The target is rubrerythrin from Halanaerobiales.

Target sequence: MFTSRLKGIEALEMAKNIEKDGFEFYQEQADRVDDDLKKLFLKLANDEKDHYKRFEELKHDHKKKTGEEDDYVYEPEVSAYLRVLVESTIFPEKAIKSFNNLDSILNFAIQAEKDSILFYQELLKYNKGRTAEVLTRLIKEEKTHLLDLTKYKADLK

Starting minibinder: QSLYPLTEEEKEFIYKIFKKFFGMSKDELKKALANPEYAYITYYARGFIKYVLKERGNDNVTDEELDEYVKEFQ

Predicted structure:
């Protein structure tokens, strides 16, 4: 049976890497789109860069507060989901270049934002205090990203 | 010639992930894997298959073999 289970510190590292990949995705796609969408993607890229820095800080604080043996552990299916999200990369360079139409790019981005919200909600279940406050703010920002992308896609019709 | 098929336990593990994190039933997953707008789901399915195969001790699956494994969900 599946016994590899993710620790809290590993999940924070993964969240940091998701934000890095998101930055690279939005930065790259901004070069392939026009006007208002370009501005939106550049704003999203800048937000992802800030989120990366926040997760670096959360990881650092987590190490100070939590001994290796006291760290929380995720259920097997949650661990598999989180590992695949990072290891398969939501934003592989080769797959990104194969998205040759705007609908495919927007659908991919919308799903990535949904997945980030779900990931951070799992993190929130195991975190309290300042970390939970930061995660809550990040989730709200990711929801704003999702709404902006969804509105843009709807207006293309 | 022959790939060792996914066991029922391995398939159910992957179905659980799709239900929990994507809100997808088995039928919805089958439809999504056939839909080019949901190519993203295929990338995830390949990733979960890789994960399960790695837990089985197979760390050398090819892209062609992964494509065959994805068909087990179609």
């Amino acid at each position: 049976m599946f016994t590899s289970r993710l620790k809290g510190i590993e999940a924070l590292e993964m969240a940091k890497n998701i934000e890095k990949d998101g930055f690279e995705f939005y930065q790259e796609q901004a070069d392939r789109v026009d006007d208002d969408l370009k501005k939106l993607f550049l704003k999203l890229a800048n937000d992802e860069k800030d989120h990366y820095k926040r997760f670096e800080e959360l990881k650092h604080d987590h190490k100070k507060k939590t001994g290796e043996e006291d760290d929380y552990v995720y259920e097997p299916e949650v661990s598999a989901y989180l590992r695949v999200l990072v290891e398969s990369t939501i934003f592989p360079e080769k797959a990104i270049k194969s998205f040759n139409n705007l609908d495919s790019i927007l659908n991919f981005a919308i799903q990535a934002e949904k997945d980030s919200i779900l990931f951070y909600q799992e993190l929130l279940k195991y975190n309290k205090g300042r970390t939970a406050e930061v995660l809550t703010r990040l989730i709200k920002e990711e929801k704003t990203h999702l709404l902006d992308l969804t509105k843009y896609k709807a207006d293309l019709k | 010639q022959s790939l060792y098929p996914l066991t029922e336990e391995e398939k159910e593990f992957i179905y659980k992930i799709f239900k929990k994190f994507f809100g997808m039933s088995k039928d919805e997953l089958k439809k999504a894997l056939a839909n080019p707008e949901y190519a993203y789901i295929t990338y995830y399915a390949r990733g979960f298959i890789k994960y399960v195969l790695k837990e089985r001790g197979n760390d050398n699956v090819t892209d062609e073999e992964l494509d065959e494994y994805v068909k087990e969900f179609q």

All structures and outcomes here come from a prediction model, not from measurement, and real binding may differ.

## Trial 1: Positions 13 and 55

Q: What happens when the binder's phenylalanine 13 goes to leucine and glutamate 55 to lysine?

A: The variant scores below the starting design, which stays. Phe13, in helix 1, had rested against the target's Phe2, Pro76, Glu77 and Ala80, and Glu55, in helix 3, against Phe2. The model cannot place the variant reliably, so its contacts are unknown.

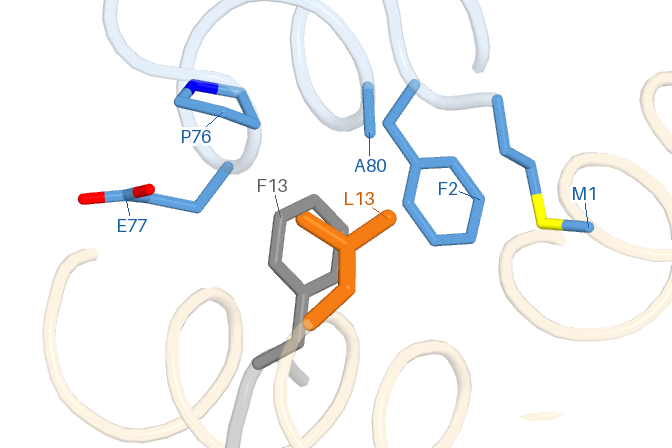
Phenylalanine 13 to leucine near Phe2, Pro76, Glu77 and Ala80, with the old side chain gray, the new one orange and target residues blue. The close-ups each come from a single predicted structure, whose polar contacts are dashed; the text goes by what most predictions agree on, which may be fewer bonds.

## Trial 2: Positions 13, 21 and 43

Q: What about phenylalanine 13 to leucine, phenylalanine 21 to glycine and tyrosine 43 to methionine?

A: This also scores below the start, with no dependable pose. Tyr43 had no steady contact, but glycine removes a helix 1 ring that touched the target's Val78, Tyr81 and Glu122.

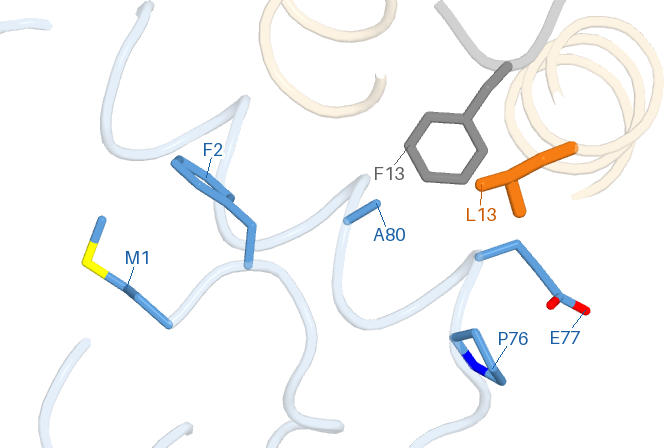
Phenylalanine 13 to leucine near the target's Phe2, Pro76, Glu77 and Ala80.

## Trial 3: Positions 13 and 21

Q: How do phenylalanine 13 to histidine and phenylalanine 21 to leucine fare?

A: A far weaker binder is expected. Placement is again uncertain. Histidine is more polar and leucine smaller, so either could cost hydrophobic packing.

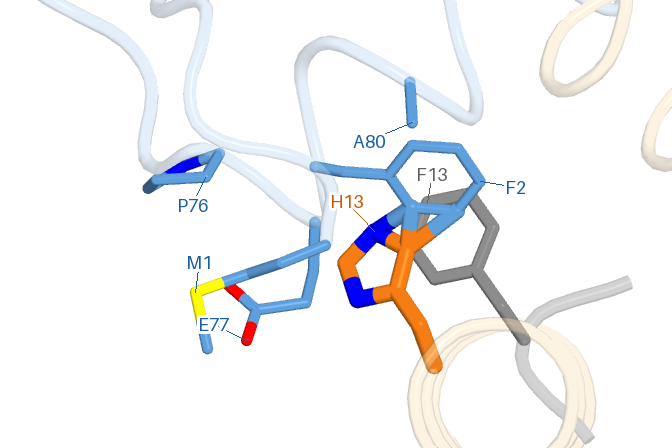
Phenylalanine 13 to histidine near the target's Phe2, Pro76, Glu77 and Ala80.

## Trial 4: Positions 16 and 44

Q: What comes of lysine 16 to arginine with tyrosine 44 to phenylalanine?

A: The pair is computed to be favorable, giving the best design so far. Lys16 had no steady partner, whereas Arg16 forms a salt bridge with the target's Glu77. In helix 3, Tyr44 touched the target's Leu85 and hydrogen-bonded to Asp115. Phe44 gives up that bond but nestles against Tyr81, Val84 and Leu85, a largely hydrophobic patch. Either edit could be responsible.

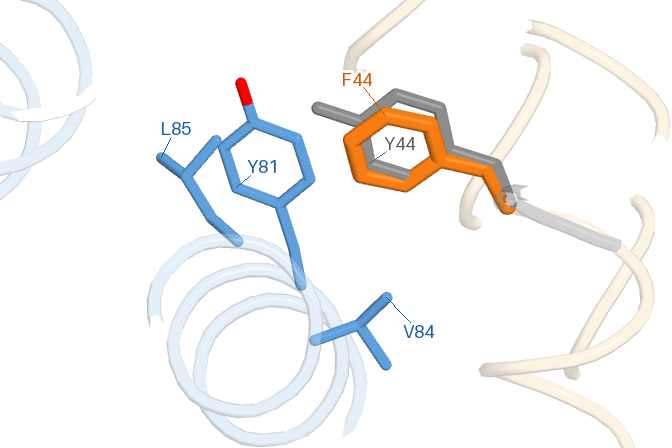
Tyrosine 44 to phenylalanine near the target's Tyr81, Val84 and Leu85, with the old binder laid onto the new pose.

## Trial 5: Positions 13, 16 and 21

Q: What follows from phenylalanine 13 to leucine, arginine 16 to glutamine and phenylalanine 21 to threonine?

A: The variant scores far below the best design so far. Its pose is unresolved, but glutamine lacks the charge for a salt bridge to the target's Glu77, and both rings give way to smaller side chains.

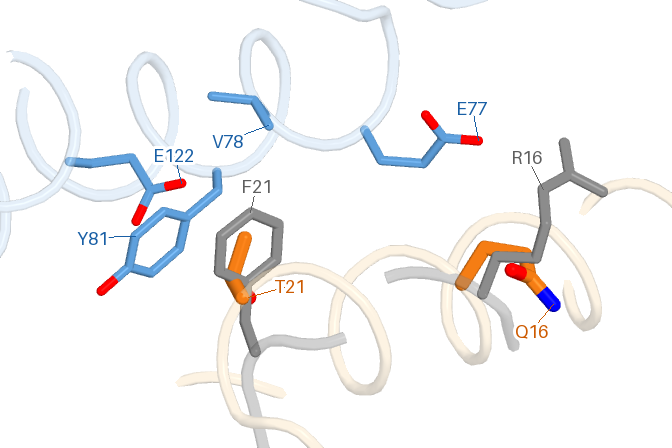
Phenylalanine 21 to threonine and arginine 16 to glutamine near the target's Glu77, Val78, Tyr81 and Glu122.

## Trial 6: Position 13

Q: What does phenylalanine 13 to glutamate do alone?

A: It is computed to be unfavorable. Glu13 hydrogen-bonds to the backbone of the target's Met1 and Phe2 but no longer touches Pro76, Glu77 or Ala80. The binder's Tyr51 also loses its hydrogen bond to the target's Ser4 backbone. The new polar contacts apparently do not repay these losses.

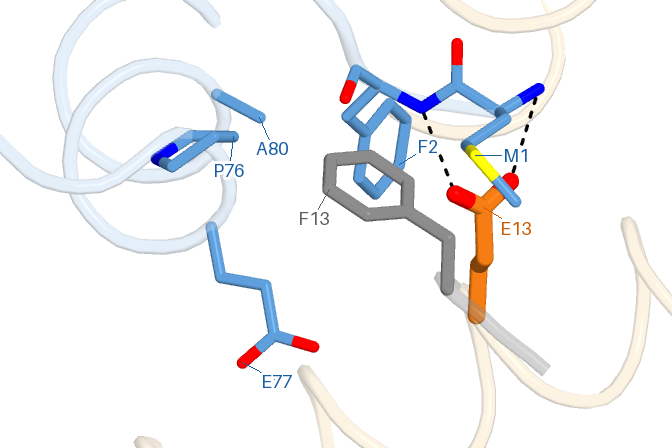
Phenylalanine 13 to glutamate near the target's Met1, Phe2, Pro76, Glu77 and Ala80.

## Trial 7: Positions 13, 43 and 48

Q: What about phenylalanine 13 to leucine, tyrosine 43 to leucine and phenylalanine 48 to leucine?

A: This is expected to be a stronger binder, and all three edits carry forward. On the target, Leu13 keeps only Glu77. In helix 3, Leu43 touches Thr89 where Tyr43 had come to touch Ser88, and Leu48 keeps Val84 but drops Tyr81. Meanwhile the binder's Phe21 reaches the target's Glu77, and its Tyr40 reaches Thr89. Smaller side chains may let the helices settle differently, though no single edit can be credited.

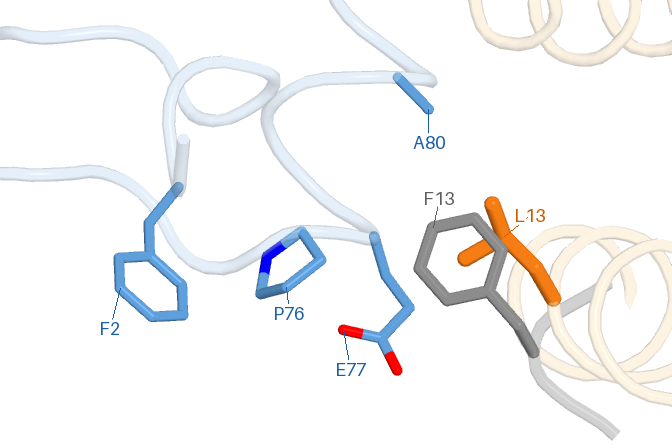
Phenylalanine 13 to leucine near the target's Phe2, Pro76, Glu77 and Ala80.

## Trial 8: Position 44

Q: What is the effect of phenylalanine 44 to alanine?

A: The edit is computed to be highly unfavorable. Phe44 spanned the target's Tyr81, Val84, Leu85 and Thr89, a surface that a methyl group cannot cover. Without the ring the model finds no trustworthy pose, suggesting that it anchors the interface.

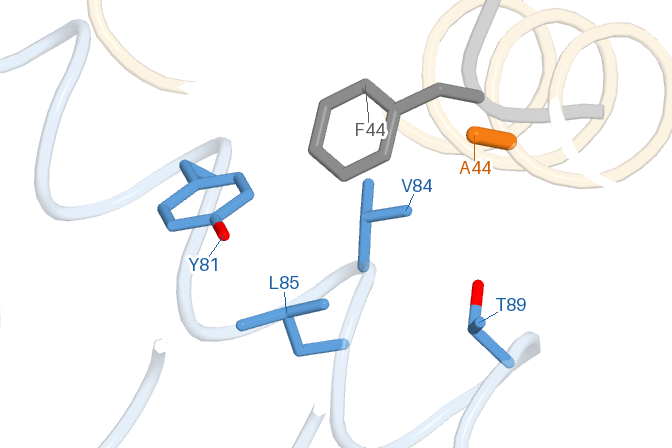
Phenylalanine 44 to alanine near the target's Tyr81, Val84, Leu85 and Thr89.

## Trial 9: Positions 16 and 44

Q: How about arginine 16 to histidine with phenylalanine 44 to leucine?

A: A much weaker binder is expected. His16 still touches the target's Glu77, but without a salt bridge. Leu44 loses Tyr81 and only grazes Val84, Leu85 and Thr89. Both losses plausibly matter.

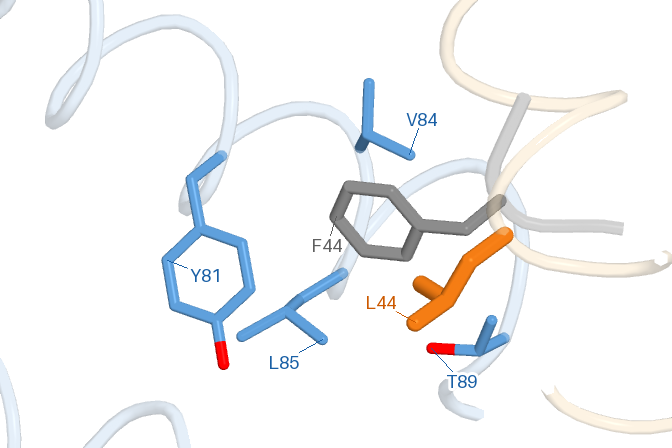
Phenylalanine 44 to leucine near the target's Tyr81, Val84, Leu85 and Thr89.

## Trial 10: Positions 21, 44 and 54

Q: What comes of phenylalanine 21 to tyrosine, phenylalanine 44 to leucine and lysine 54 to serine?

A: Together they score far below the best design so far. Tyr21 gains a hydrogen bond to the target's Glu122 but leaves Glu77 and Val78, and Leu44 holds only Val84. The binder's Phe22 also loses the target's Tyr81. Position 54 has no steady contact either way, so lost packing is the likelier cause.

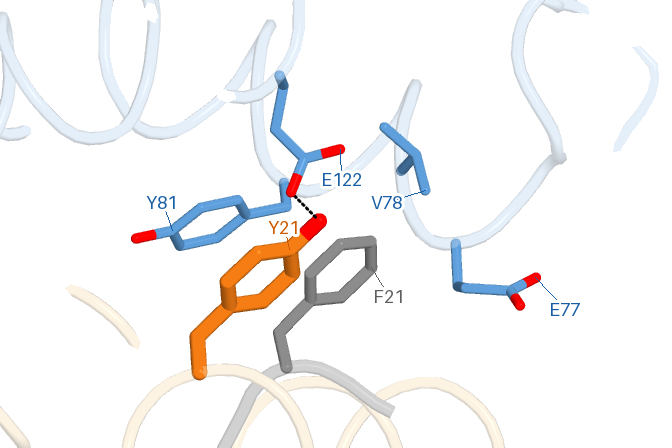
Phenylalanine 21 to tyrosine near the target's Glu77, Val78, Tyr81 and Glu122.

## Trial 11: Position 54

Q: What does lysine 54 to arginine do?

A: It scores about level with the best design so far and is not kept. Arg54, in helix 3, gains a salt bridge to the target's Glu87, while the binder's Tyr51 loses its bond to the target's Ser4 backbone. The two may offset each other.

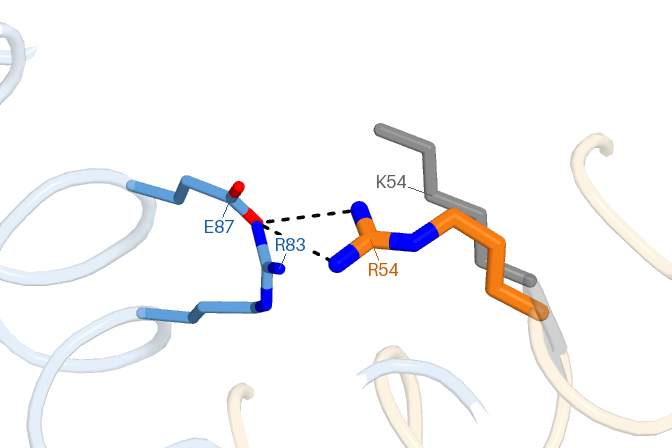
Lysine 54 to arginine near the target's Arg83 and Glu87.

## Trial 12: Position 43

Q: And leucine 43 to isoleucine?

A: The edit is computed to be neutral, and leucine stays. Leu43 sat against the target's Thr89, while Ile43 merely brushes Ser88 and Thr89. A close fit here seems to matter little.

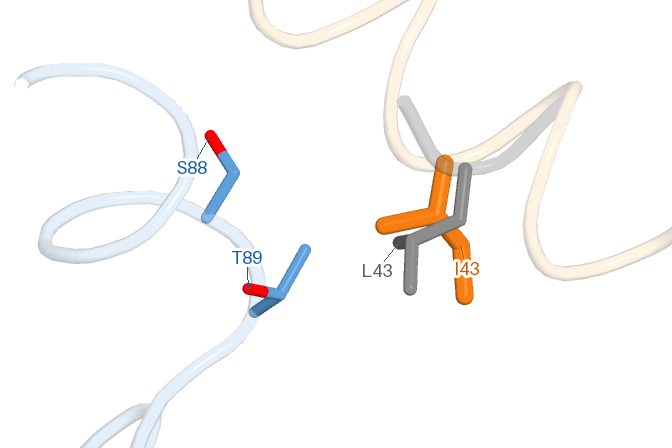
Leucine 43 to isoleucine near the target's Ser88 and Thr89.

## Trial 13: Positions 21 and 55

Q: How do phenylalanine 21 to glutamate and glutamate 55 to lysine fare?

A: The pair is computed to be very unfavorable, and the pose is unreliable. Phe21 lay between the target's Glu77 and Glu122, which might repel a glutamate. Glu55 touched the target's Ser4, so its charge reversal may contribute too.

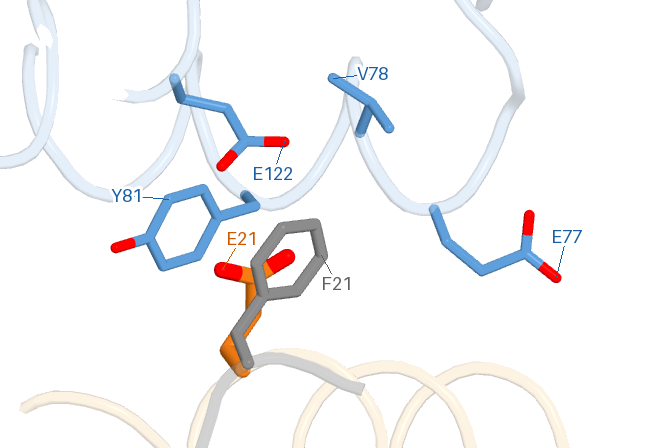
Phenylalanine 21 to glutamate near the target's Glu77, Val78, Tyr81 and Glu122, with the variant laid onto the earlier pose.

## Trial 14: Positions 13, 22 and 47

Q: What about leucine 13 to asparagine, phenylalanine 22 to valine and glycine 47 to isoleucine?

A: This is expected to bind far more weakly. Asn13 leaves the target's Glu77 for Met1 and Phe2, and Val22, in helix 1, loses Tyr81. Ile47 presses on the target's Val84, Glu87 and Ser88, where glycine made little contact. The binder's Tyr40 and Leu43 both lose the target's Thr89, so the added bulk may displace helix 3.

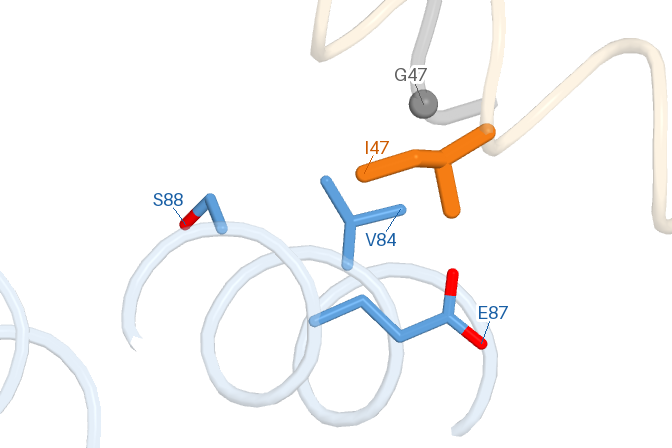
Glycine 47 to isoleucine near the target's Val84, Glu87 and Ser88.

## Trial 15: Position 13

Q: What happens with leucine 13 to phenylalanine?

A: It scores above the best design so far and takes its place. Leucine touched only the target's Glu77, while the broader ring also covers Pro76 and Ala80. This suggests that the gain in trial 7 came from position 43, 48 or both, despite Leu13.

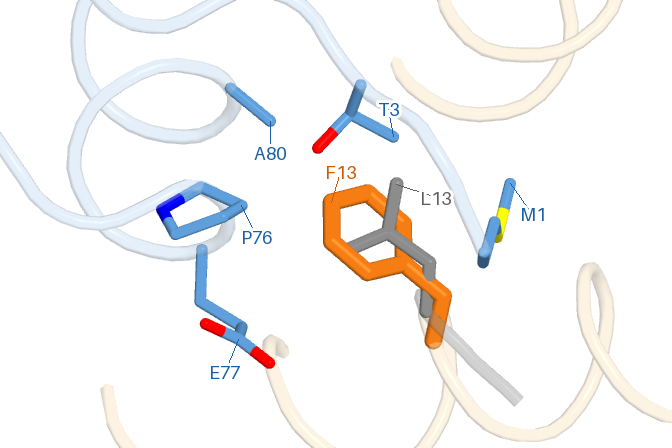
Leucine 13 to phenylalanine near the target's Pro76, Glu77 and Ala80.

## Trial 16: Position 43

Q: What does leucine 43 to phenylalanine do?

A: Expected binding is about unchanged, so leucine remains. Phe43 gives up the target's Thr89 and finds no steady partner, again suggesting that this contact is dispensable.

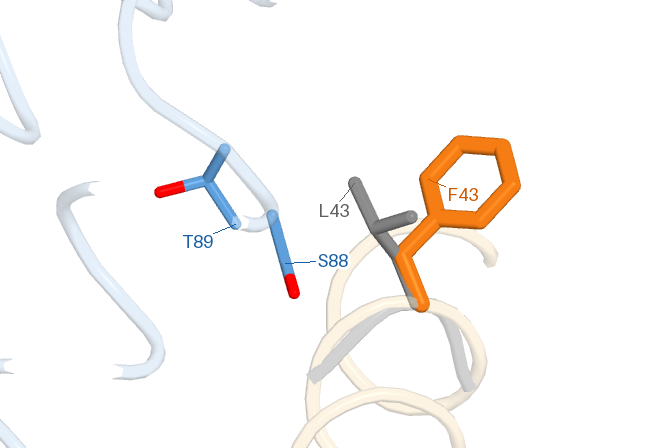
Leucine 43 to phenylalanine near the target's Ser88 and Thr89.

## Trial 17: Positions 43, 44 and 48

Q: What follows from leucine 43 to aspartate, phenylalanine 44 to leucine and leucine 48 to isoleucine?

A: The variant scores below the best design so far. Asp43 loses the target's Thr89, Leu44 only skims Tyr81 and Val84, and Ile48 keeps Val84. The missing ring is the likeliest cause, though it is not isolated here.

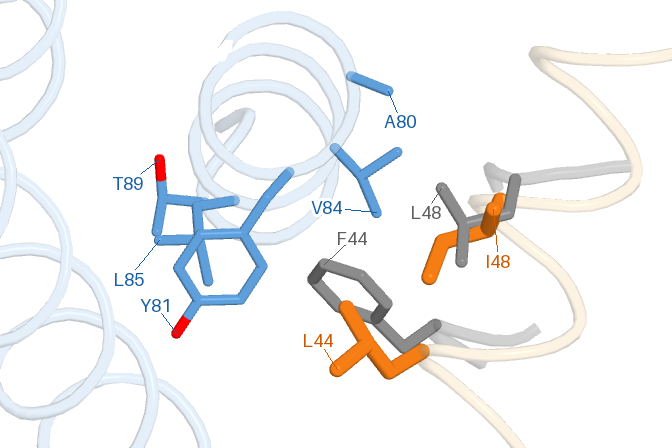
Phenylalanine 44 to leucine and leucine 48 to isoleucine near the target's Tyr81, Val84, Leu85 and Thr89.

## The overall best

The design from trial 15 scores far above the start, with a confidently predicted interface. It carries lysine 16 to arginine, tyrosine 43 to leucine, tyrosine 44 to phenylalanine and phenylalanine 48 to leucine.

Final sequence: QSLYPLTEEEKEFIYRIFKKFFGMSKDELKKALANPEYAYITLFARGLIKYVLKERGNDNVTDEELDEYVKEFQ

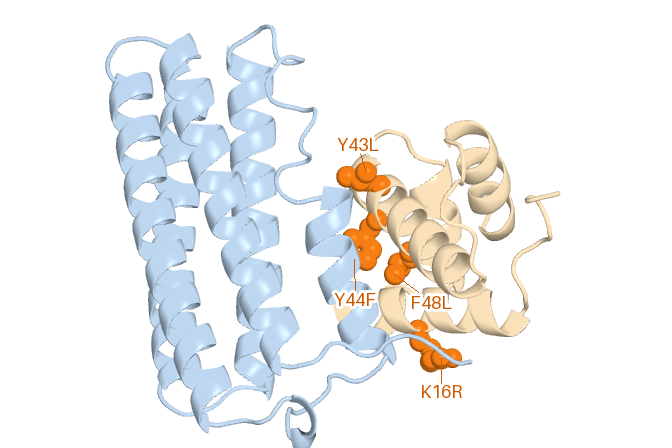
The final complex, with the target pale blue, the binder pale orange and side chains that differ from the start as orange spheres.

## What this target wants

The predictions favor aromatic packing along the target's helical surface. Single edits support Phe44 over the target's Tyr81, Val84, Leu85 and Thr89, and Phe13 over Pro76, Glu77 and Ala80. Phe21 near the target's Val78 and Tyr81, Arg16 paired with Glu77, and Leu48 on Val84 also look favored, though they were only changed alongside other positions.

Around these, the binder's Phe22, Tyr40 and Tyr51 add aromatic contacts. Position 43 accepts leucine, isoleucine or phenylalanine, and a salt bridge from position 54 brings no clear benefit. The predictions argue against shrinking Phe44, putting polar side chains at position 13, and trading broad packing for a new hydrogen bond.